How can a small protein cover oily side chains without stranding the charges beside them? That is the problem posed by the small subunit of exodeoxyribonuclease 7 from Microbacteriaceae, whose helices mix nonpolar residues with acidic and basic ones. Every structure here is a prediction, and every binding outcome is inferred from those structures rather than measured.

The target sequence is: MASTPSTSRVSPGDAPTAGASTAGVSELSYEQARDELIRVVNDLEQGSSTLEQSLALWERGEALARRCEEWLIGAKARLDAARSASLSAANPGA

The starting design, an 83-residue minibinder, is: SEESIEEAEIIVDELKRMIRRIRSKLPGVPEVMKERKNGDGDEEEKERIIKFILKIIKQIIYAMDSLEEQFQKLQSDDEDDSN

Predicted starting complex, target first:
């Protein structure tokens, strides 16, 4: 019986992939995505970033917008489920 | 409650419209930024596009906060609390 967990976590560089400004956005919580989107917008509005920094910020903003769309699709599914549960409670045979 | 579900659906529809607008503009922004670096782009046009997209992103954030508030109402114990 193995009570000690396997130490298979030997890839610390997987999360922060070099050059990938959009890495990890799909895993962000709503709060994290919102905060980062605000930061991206503020940085772009100031216009003090280099071209390369601005492109990375923009790519991350695009990924954050897609994250918001994914969250929205999930919210719609939860609303649909709540509606269906209400109908099923009223007419379970149908 | 049914009112909270209906309000959340209205917010979802608004978010869909805003996201569709921004997605139609997002793919072109990196190319406009690269053209500005090379001196080929219209800087006034680039700035206008960037500001328009940033405005929509702020509206999306605002609408997402409103949607979260509606979900909190759906989970609230006060839904059936009459006056």
């Amino acid at each position: 019986m193995a009570s000690t967990p396997s130490t298979s976590r030997v890839s610390p560089g997987d999360a922060p992939t070099a050059g990938a400004s959009t890495a990890g956005v799909s895993e962000l919580s709503y709060e994290q995505a919102r905060d980062e989107l605000i930061r991206v917008v503020n940085d772009l509005e100031q216009g003090s970033s280099t071209l390369e920094q601005s492109l990375a910020l923009w790519e991350r903003g695009e990924a954050l917008a897609r994250r918001c769309e994914e969250w929205l699709i999930g919210a719609k599914a939860r609303l649909d489920a709540a509606r269906s549960a209400s109908l099923s409670a009223a007419n379970p045979g149908a | 409650s049914e009112e909270s579900i209906e309000e959340a659906e209205i917010i979802v529809d608004e978010l869909k419209r805003m996201i569709r607008r921004i997605r139609s503009k997002l793919p072109g922004v990196p190319e406009v930024m690269k053209e500005r670096k090379n001196g080929d782009g219209d800087e006034e046009e680039k700035e206008r596009i960037i500001k328009f997209i940033l405005k929509i992103i702020k509206q999306i954030i605002y609408a997402m906060d409103s949607l979260e508030e509606q979900f909190q109402k759906l989970q609230s114990d006060d839904e059936d609390d009459s006056n």

This design has no reliably predicted placement on the target. Each mutant is compared with the parent sequence, meaning the best design so far. Replacements are always in the binder, and they come in pairs, so one alone can rarely be credited or blamed.

## Positions 64 and 74

What happens with M to E at position 64 and L to K at position 74? The pair is predicted to diminish binding. Both replacements put charges in place of nonpolar side chains on the binder's second helix. Neither design docks convincingly, so contacts cannot explain the difference, and the starting design remains the parent sequence.

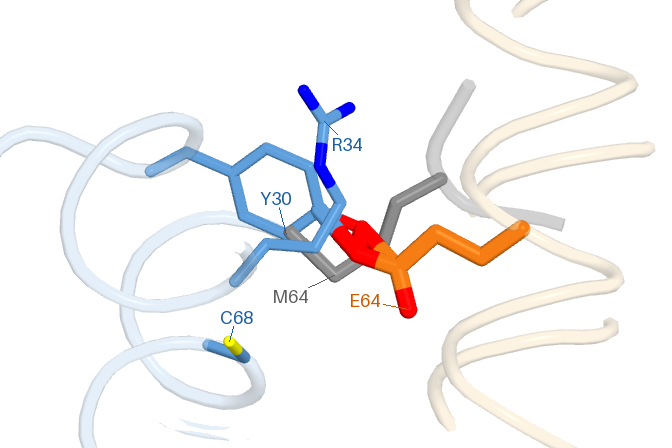
M to E at position 64 near target Y30, R34 and C68, with the old side chain gray, the new one orange and the target's residues blue. These views use one predicted model apiece and draw its polar contacts as dashes; only those that persist from model to model count as bonds in the text.

## Positions 51 and 65

How do K to Q at position 51 and D to T at position 65 fare? Together they are predicted to boost binding, and this mutant becomes the parent sequence. Both remove charges from the second helix, and the binder now settles into a definite placement. Yet its Q51 makes no consistent contact and its T65 only grazes target R34, so direct contacts say little about the gain.

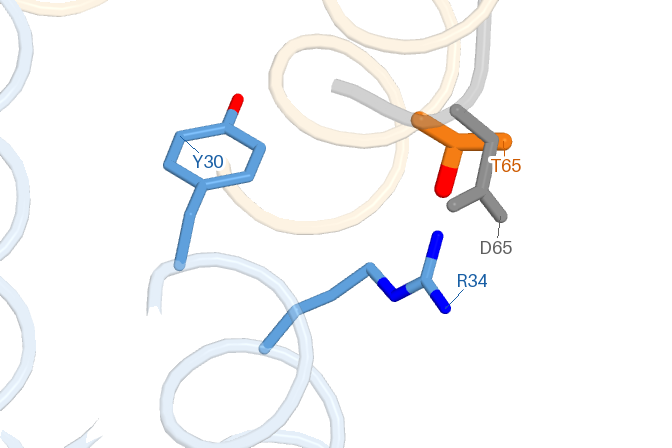
D to T at position 65, beside target Y30 and R34.

## Positions 15 and 68

What follows from L to Y at position 15 and E to I at position 68? These replacements are expected to hurt. In the parent sequence, L15 rests on target L72, while E68 lies against target Y30 and forms a salt bridge with R34, despite the like charge of nearby E31. Isoleucine cannot make that bridge, and tyrosine may crowd the leucine contact. The mutant has no dependable placement and is dropped.

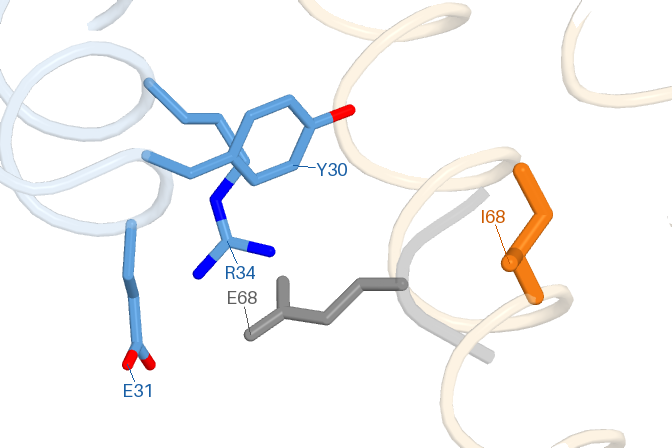
E to I at position 68, overlaid on the earlier pose with target Y30, E31 and R34.

## Positions 55 and 61

What about K to R at position 55 with I to L at position 61? The mutant is predicted to diminish binding, and the parent sequence stays. Binder K55 has no steady partner, but I61 nestles against target L37 and I38. Leucine branches differently and may fit there less well, although the mutant's docking is too uncertain to confirm this.

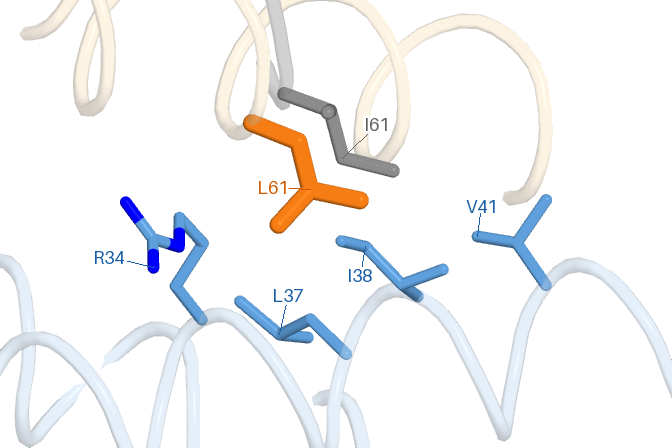
I to L at position 61, among target R34, L37, I38 and V41.

## Positions 19 and 64

Where do I to M at position 19 and M to A at position 64 lead? They are expected to hurt badly and are discarded. Binder I19 sits on target A65 and E69. Binder M64 touches target Y30, R34 and C68, with a backbone hydrogen bond to Y30. Alanine probably leaves a gap, and flexible methionine may brace less firmly than isoleucine; no clear binding arrangement survives.

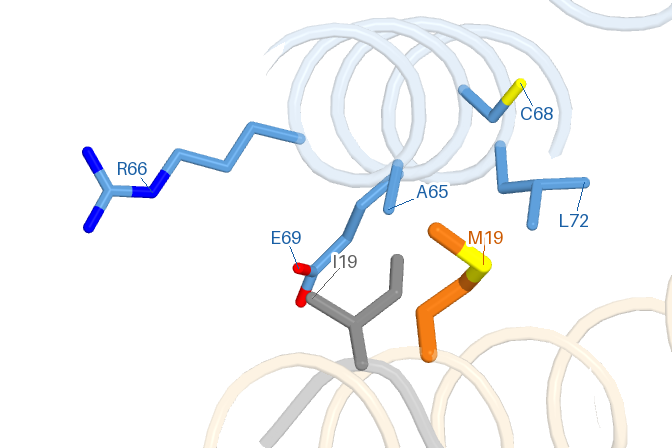
I to M at position 19, facing target A65, C68, E69 and L72.

## Positions 15 and 58

What is the effect of L to F at position 15 and K to E at position 58? The combination is predicted to diminish binding and is not kept. In the parent sequence, K58 leans on target V41 and pairs with E45, so reversing its charge probably turns attraction into repulsion. As with tyrosine, an aromatic replacement for binder L15 accompanies an unresolved placement, suggesting limited room beside target L72.

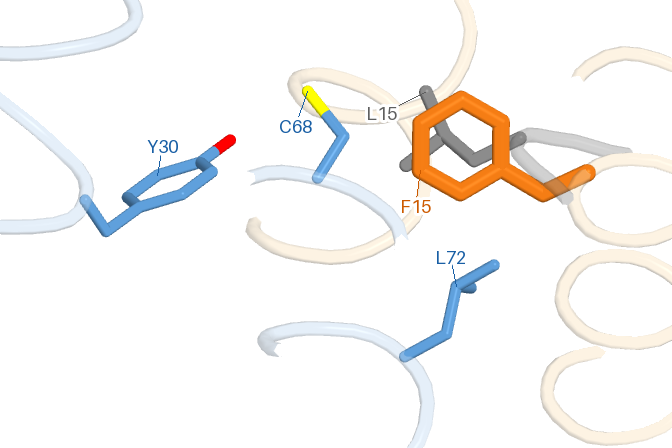
L to F at position 15, near target Y30, C68 and L72.

## Positions 5 and 64

How does the binder take I to Y at position 5 and M to Y at position 64? Both together are expected to hurt, leaving the parent sequence unchanged. Binder I5 contacts target L79, A82 and R83, while M64 lies among target Y30, R34 and C68. Rigid rings may suit these spots less well than aliphatic chains, though the mutant yields no trustworthy contacts to check.

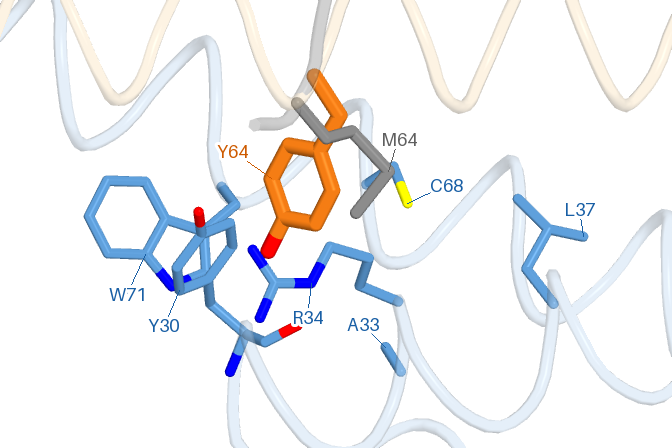
M to Y at position 64, with target Y30, R34, L37, C68 and W71.

## Positions 5 and 71

What comes of I to S at position 5 and F to S at position 71? This pair is predicted to diminish binding and is set aside. Binder I5 and F71 both cover target L79, with F71 also reaching A75. Small, polar serines would leave much of that oily surface bare, which may be why the binder no longer docks reliably.

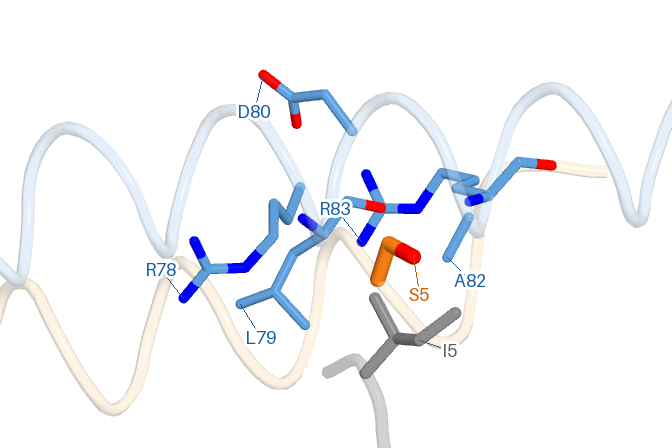
I to S at position 5, superimposed on the earlier pose near target L79, A82 and R83.

## Positions 9 and 23

Do E to K at position 9 and R to F at position 23 help or hurt? They are expected to hurt, so neither is retained. Each removes a like-charge pairing: binder E9 with target D80, and binder R23 with target R66. However, E9 also forms a salt bridge with target R83, which lysine would repel. That cost may outweigh the relief, but the mutant's placement is uncertain.

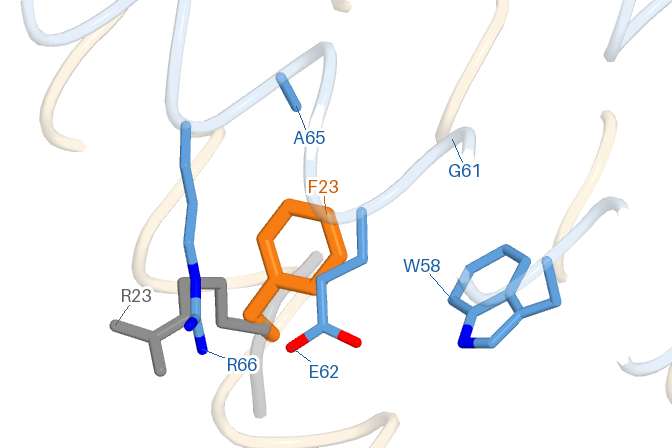
R to F at position 23, near target E62, A65 and R66.

## Positions 5 and 26

What results from I to E at position 5 and L to Y at position 26? The replacements are predicted to diminish binding, and the parent sequence stands. Glutamate might pair with target R83, but it is a poor substitute for binder I5 against target L79 and A82. Tyrosine may overfill the space where binder L26 meets target W58 and E62. No credible pose is available to separate these possibilities.

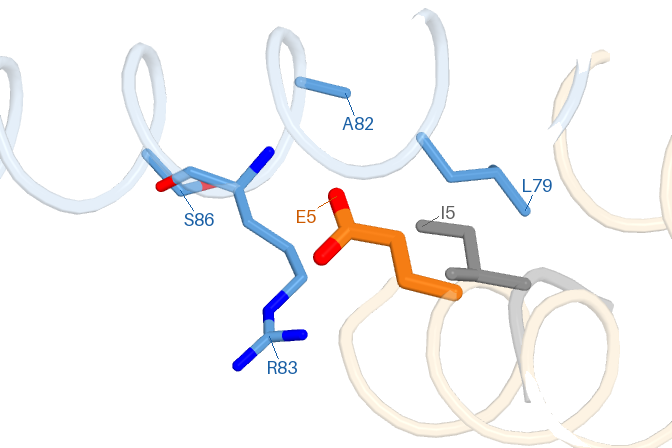
I to E at position 5, beside target L79, A82, R83 and S86.

## Positions 54 and 64

How do L to N at position 54 and M to R at position 64 perform? The mutant is expected to hurt binding and goes no further. Binder L54 lies across target V41, L44 and E45, a largely nonpolar patch that asparagine would cover poorly. Arginine in place of binder M64 would bring a positive charge toward target R34. Either could account for the loss of a well-defined placement.

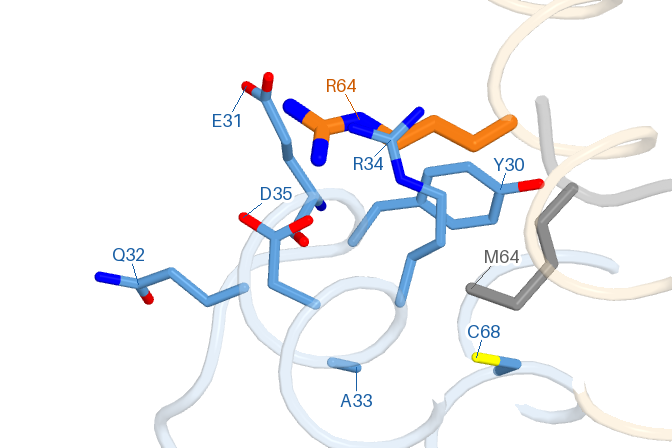
M to R at position 64, laid over the earlier pose with target Y30, E31, R34 and C68.

## Positions 26 and 33

What happens with L to F at position 26 and M to F at position 33? These are predicted to diminish binding and are left behind. Binder L26 and M33 both touch target W58, and M33 also fits against target L51, S54 and L55. Phenylalanine keeps the nonpolar character, yet the docking becomes doubtful. Shape may therefore matter here, consistent with the earlier tyrosine at position 26.

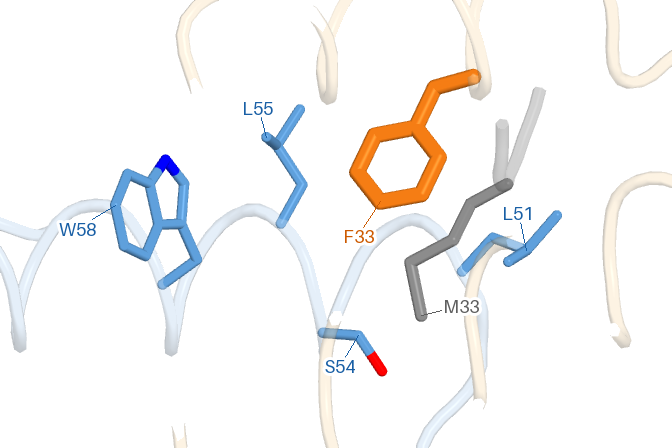
M to F at position 33, among target L51, S54, L55 and W58.

## Positions 68 and 71

What about E to Y at position 68 and F to Y at position 71? They are predicted to boost binding greatly, giving a new parent sequence. Binder Y68 gives up the salt bridge to target R34, but keeps Y30, adds W71 and hydrogen-bonds to E31, formerly a like-charged neighbor. Binder Y71 shifts from target A75 and L79 to W71. Tyrosine offers both a ring and a hydroxyl, which may suit position 68 in a way isoleucine cannot.

Elsewhere, binder V12 gains target A75 and K76, and binder D13 forms a salt bridge with that lysine. Binder I53 and I57 lose contacts and M64 loses its hydrogen bond, so the gain may reflect a wider readjustment.

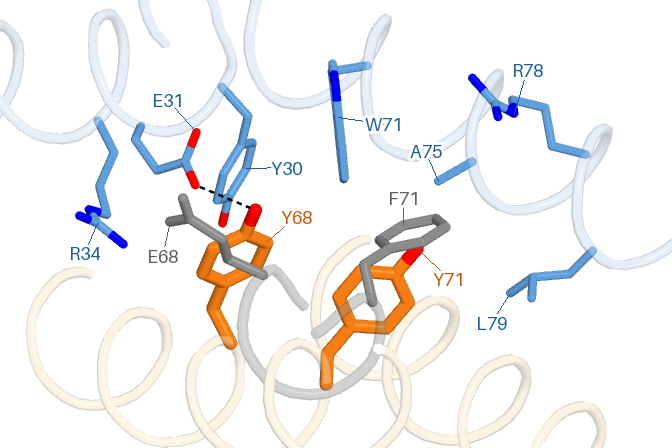
E to Y at position 68 and F to Y at position 71, with target Y30, E31, R34, W71, A75 and L79.

## Positions 64 and 75

What do M to L at position 64 and Q to M at position 75 do? They are expected to hurt severely and are not adopted. Binder M64 now only brushes target Y30, whereas L64 presses on Y30 and C68; position 75 skims target L79 either way. Binder E2 gains a hydrogen bond to target S86, but binder I19, R20 and M33 lose target A65, E69 and W58, respectively. Closer local packing apparently comes at the first helix's expense.

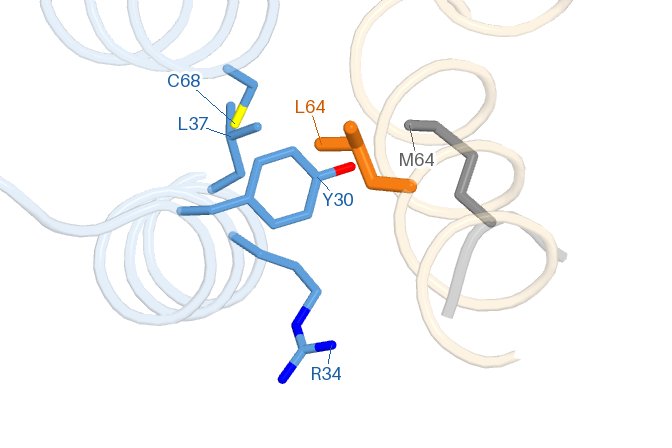
M to L at position 64, near target Y30, R34, L37 and C68.

## Positions 23 and 64

How does R to M at position 23 fare alongside M to L at position 64? The pair is predicted to diminish binding sharply, so the parent sequence holds. Binder M23 still touches target A65 and R66 and lies against E69, but cannot make arginine's salt bridges to E62 and E69. Binder L64 meets target Y30 and C68 and adds a backbone hydrogen bond to Y30, while binder V12, I19 and R20 lose contacts. Two large setbacks make L64 a suspect, though it is never tested alone.

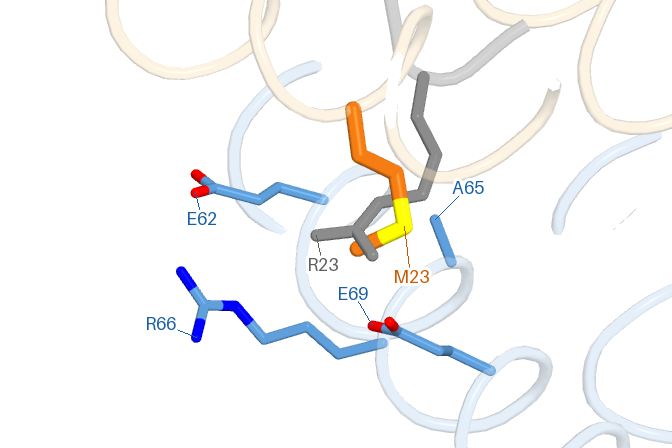
R to M at position 23, facing target E62, A65, R66 and E69.

## Positions 16 and 30

What follows from K to L at position 16 and P to G at position 30? The replacements are expected to help, and both enter the parent sequence. Binder L16 rests on target L72 as lysine did, but without a charge beside that oily residue. Binder G30 only grazes target L55 and W58, giving up proline's packing on W58 and perhaps letting the first helix adjust.

Binder I19 gains target L72, M33 gains target L44, and L26 trades packing on target W58 for a backbone hydrogen bond. These changes apparently outweigh binder V12 losing target A75 and binder R23 losing its bridge to target E62.

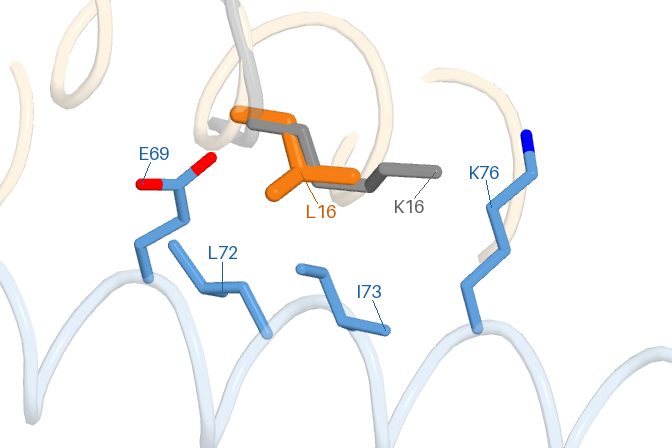
K to L at position 16, with the old binder laid onto the new pose near target E69, L72, I73 and K76.

## Positions 12 and 37

What is the result of V to L at position 12 and K to I at position 37? They are predicted to diminish binding substantially and are rejected. Binder L12 keeps target K76 and L79 but swaps L72 for A75. Binder I37 keeps target L51 and adds L55, but merely touches E52, which lysine held in a salt bridge. Despite new contacts from binder L16, I53 and I57, binder A8 loses target L79 and I19 loses target A65 and L72. The larger residue at position 12 may be displacing the helix.

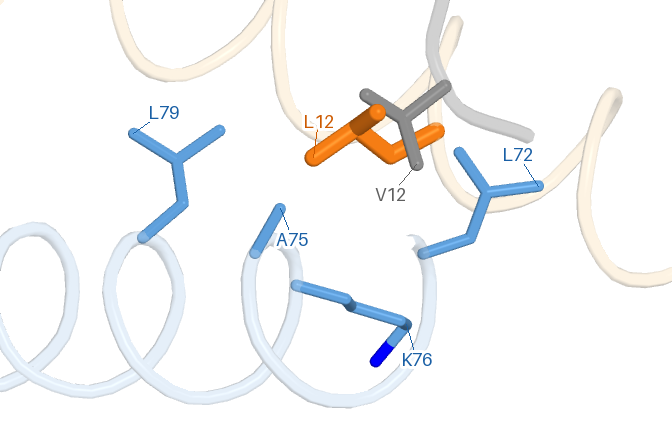
V to L at position 12, among target L72, A75, K76 and L79.

## What the predictions favor

The best design carries L16, G30, Q51, T65, Y68 and Y71. It has a confidently modelled interface and is predicted to bind far better than the starting design.

Its sequence is: SEESIEEAEIIVDELLRMIRRIRSKLPGVGEVMKERKNGDGDEEEKERIIQFILKIIKQIIYAMTSLYEQYQKLQSDDEDDSN

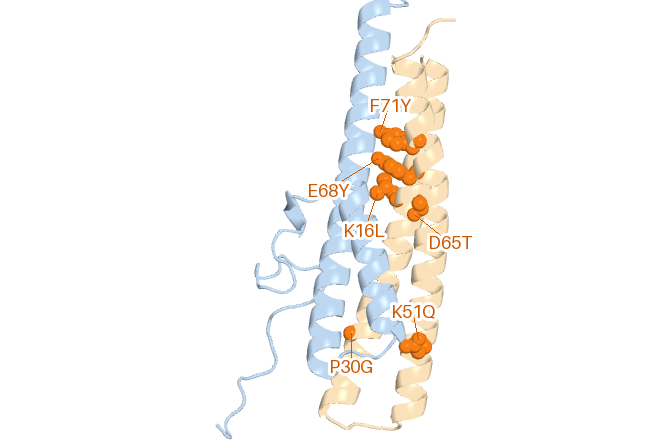
The final complex, with the target pale blue, the binder pale orange and side chains that differ from the start as orange spheres.

Along the binder's first helix, the predictions favor aliphatic side chains. I5 lies on target A82 and R83, A8 on target L79, and V12, L15, L16 and I19 around target L72. Farther along, binder L26, V29 and M33 surround target W58. Charges complement this strip: binder E6 and E9 pair with target R83, D13 with target K76, R20 and R23 with target E69, and K37 with target E52.

On the second helix, they favor L54 against target V41 and L44, I61 against target L37 and I38, and K58 paired with target E45. Neutral, polar Q51 and T65 meet target E45 and R34, respectively, while the binder's tyrosines at 68 and 71 engage target Y30, E31 and W71.

With the caution that replacements are only tested in pairs, the predictions argue against aromatic rings at binder positions 5, 15, 26 and 33, polar residues at 5 and 54, serine at 71, extra bulk at 12, and giving up the charges at 9, 23, 37 and 58. Methionine at 64 is best left alone, since every mutant replacing it fares worse, even when its local contacts look closer.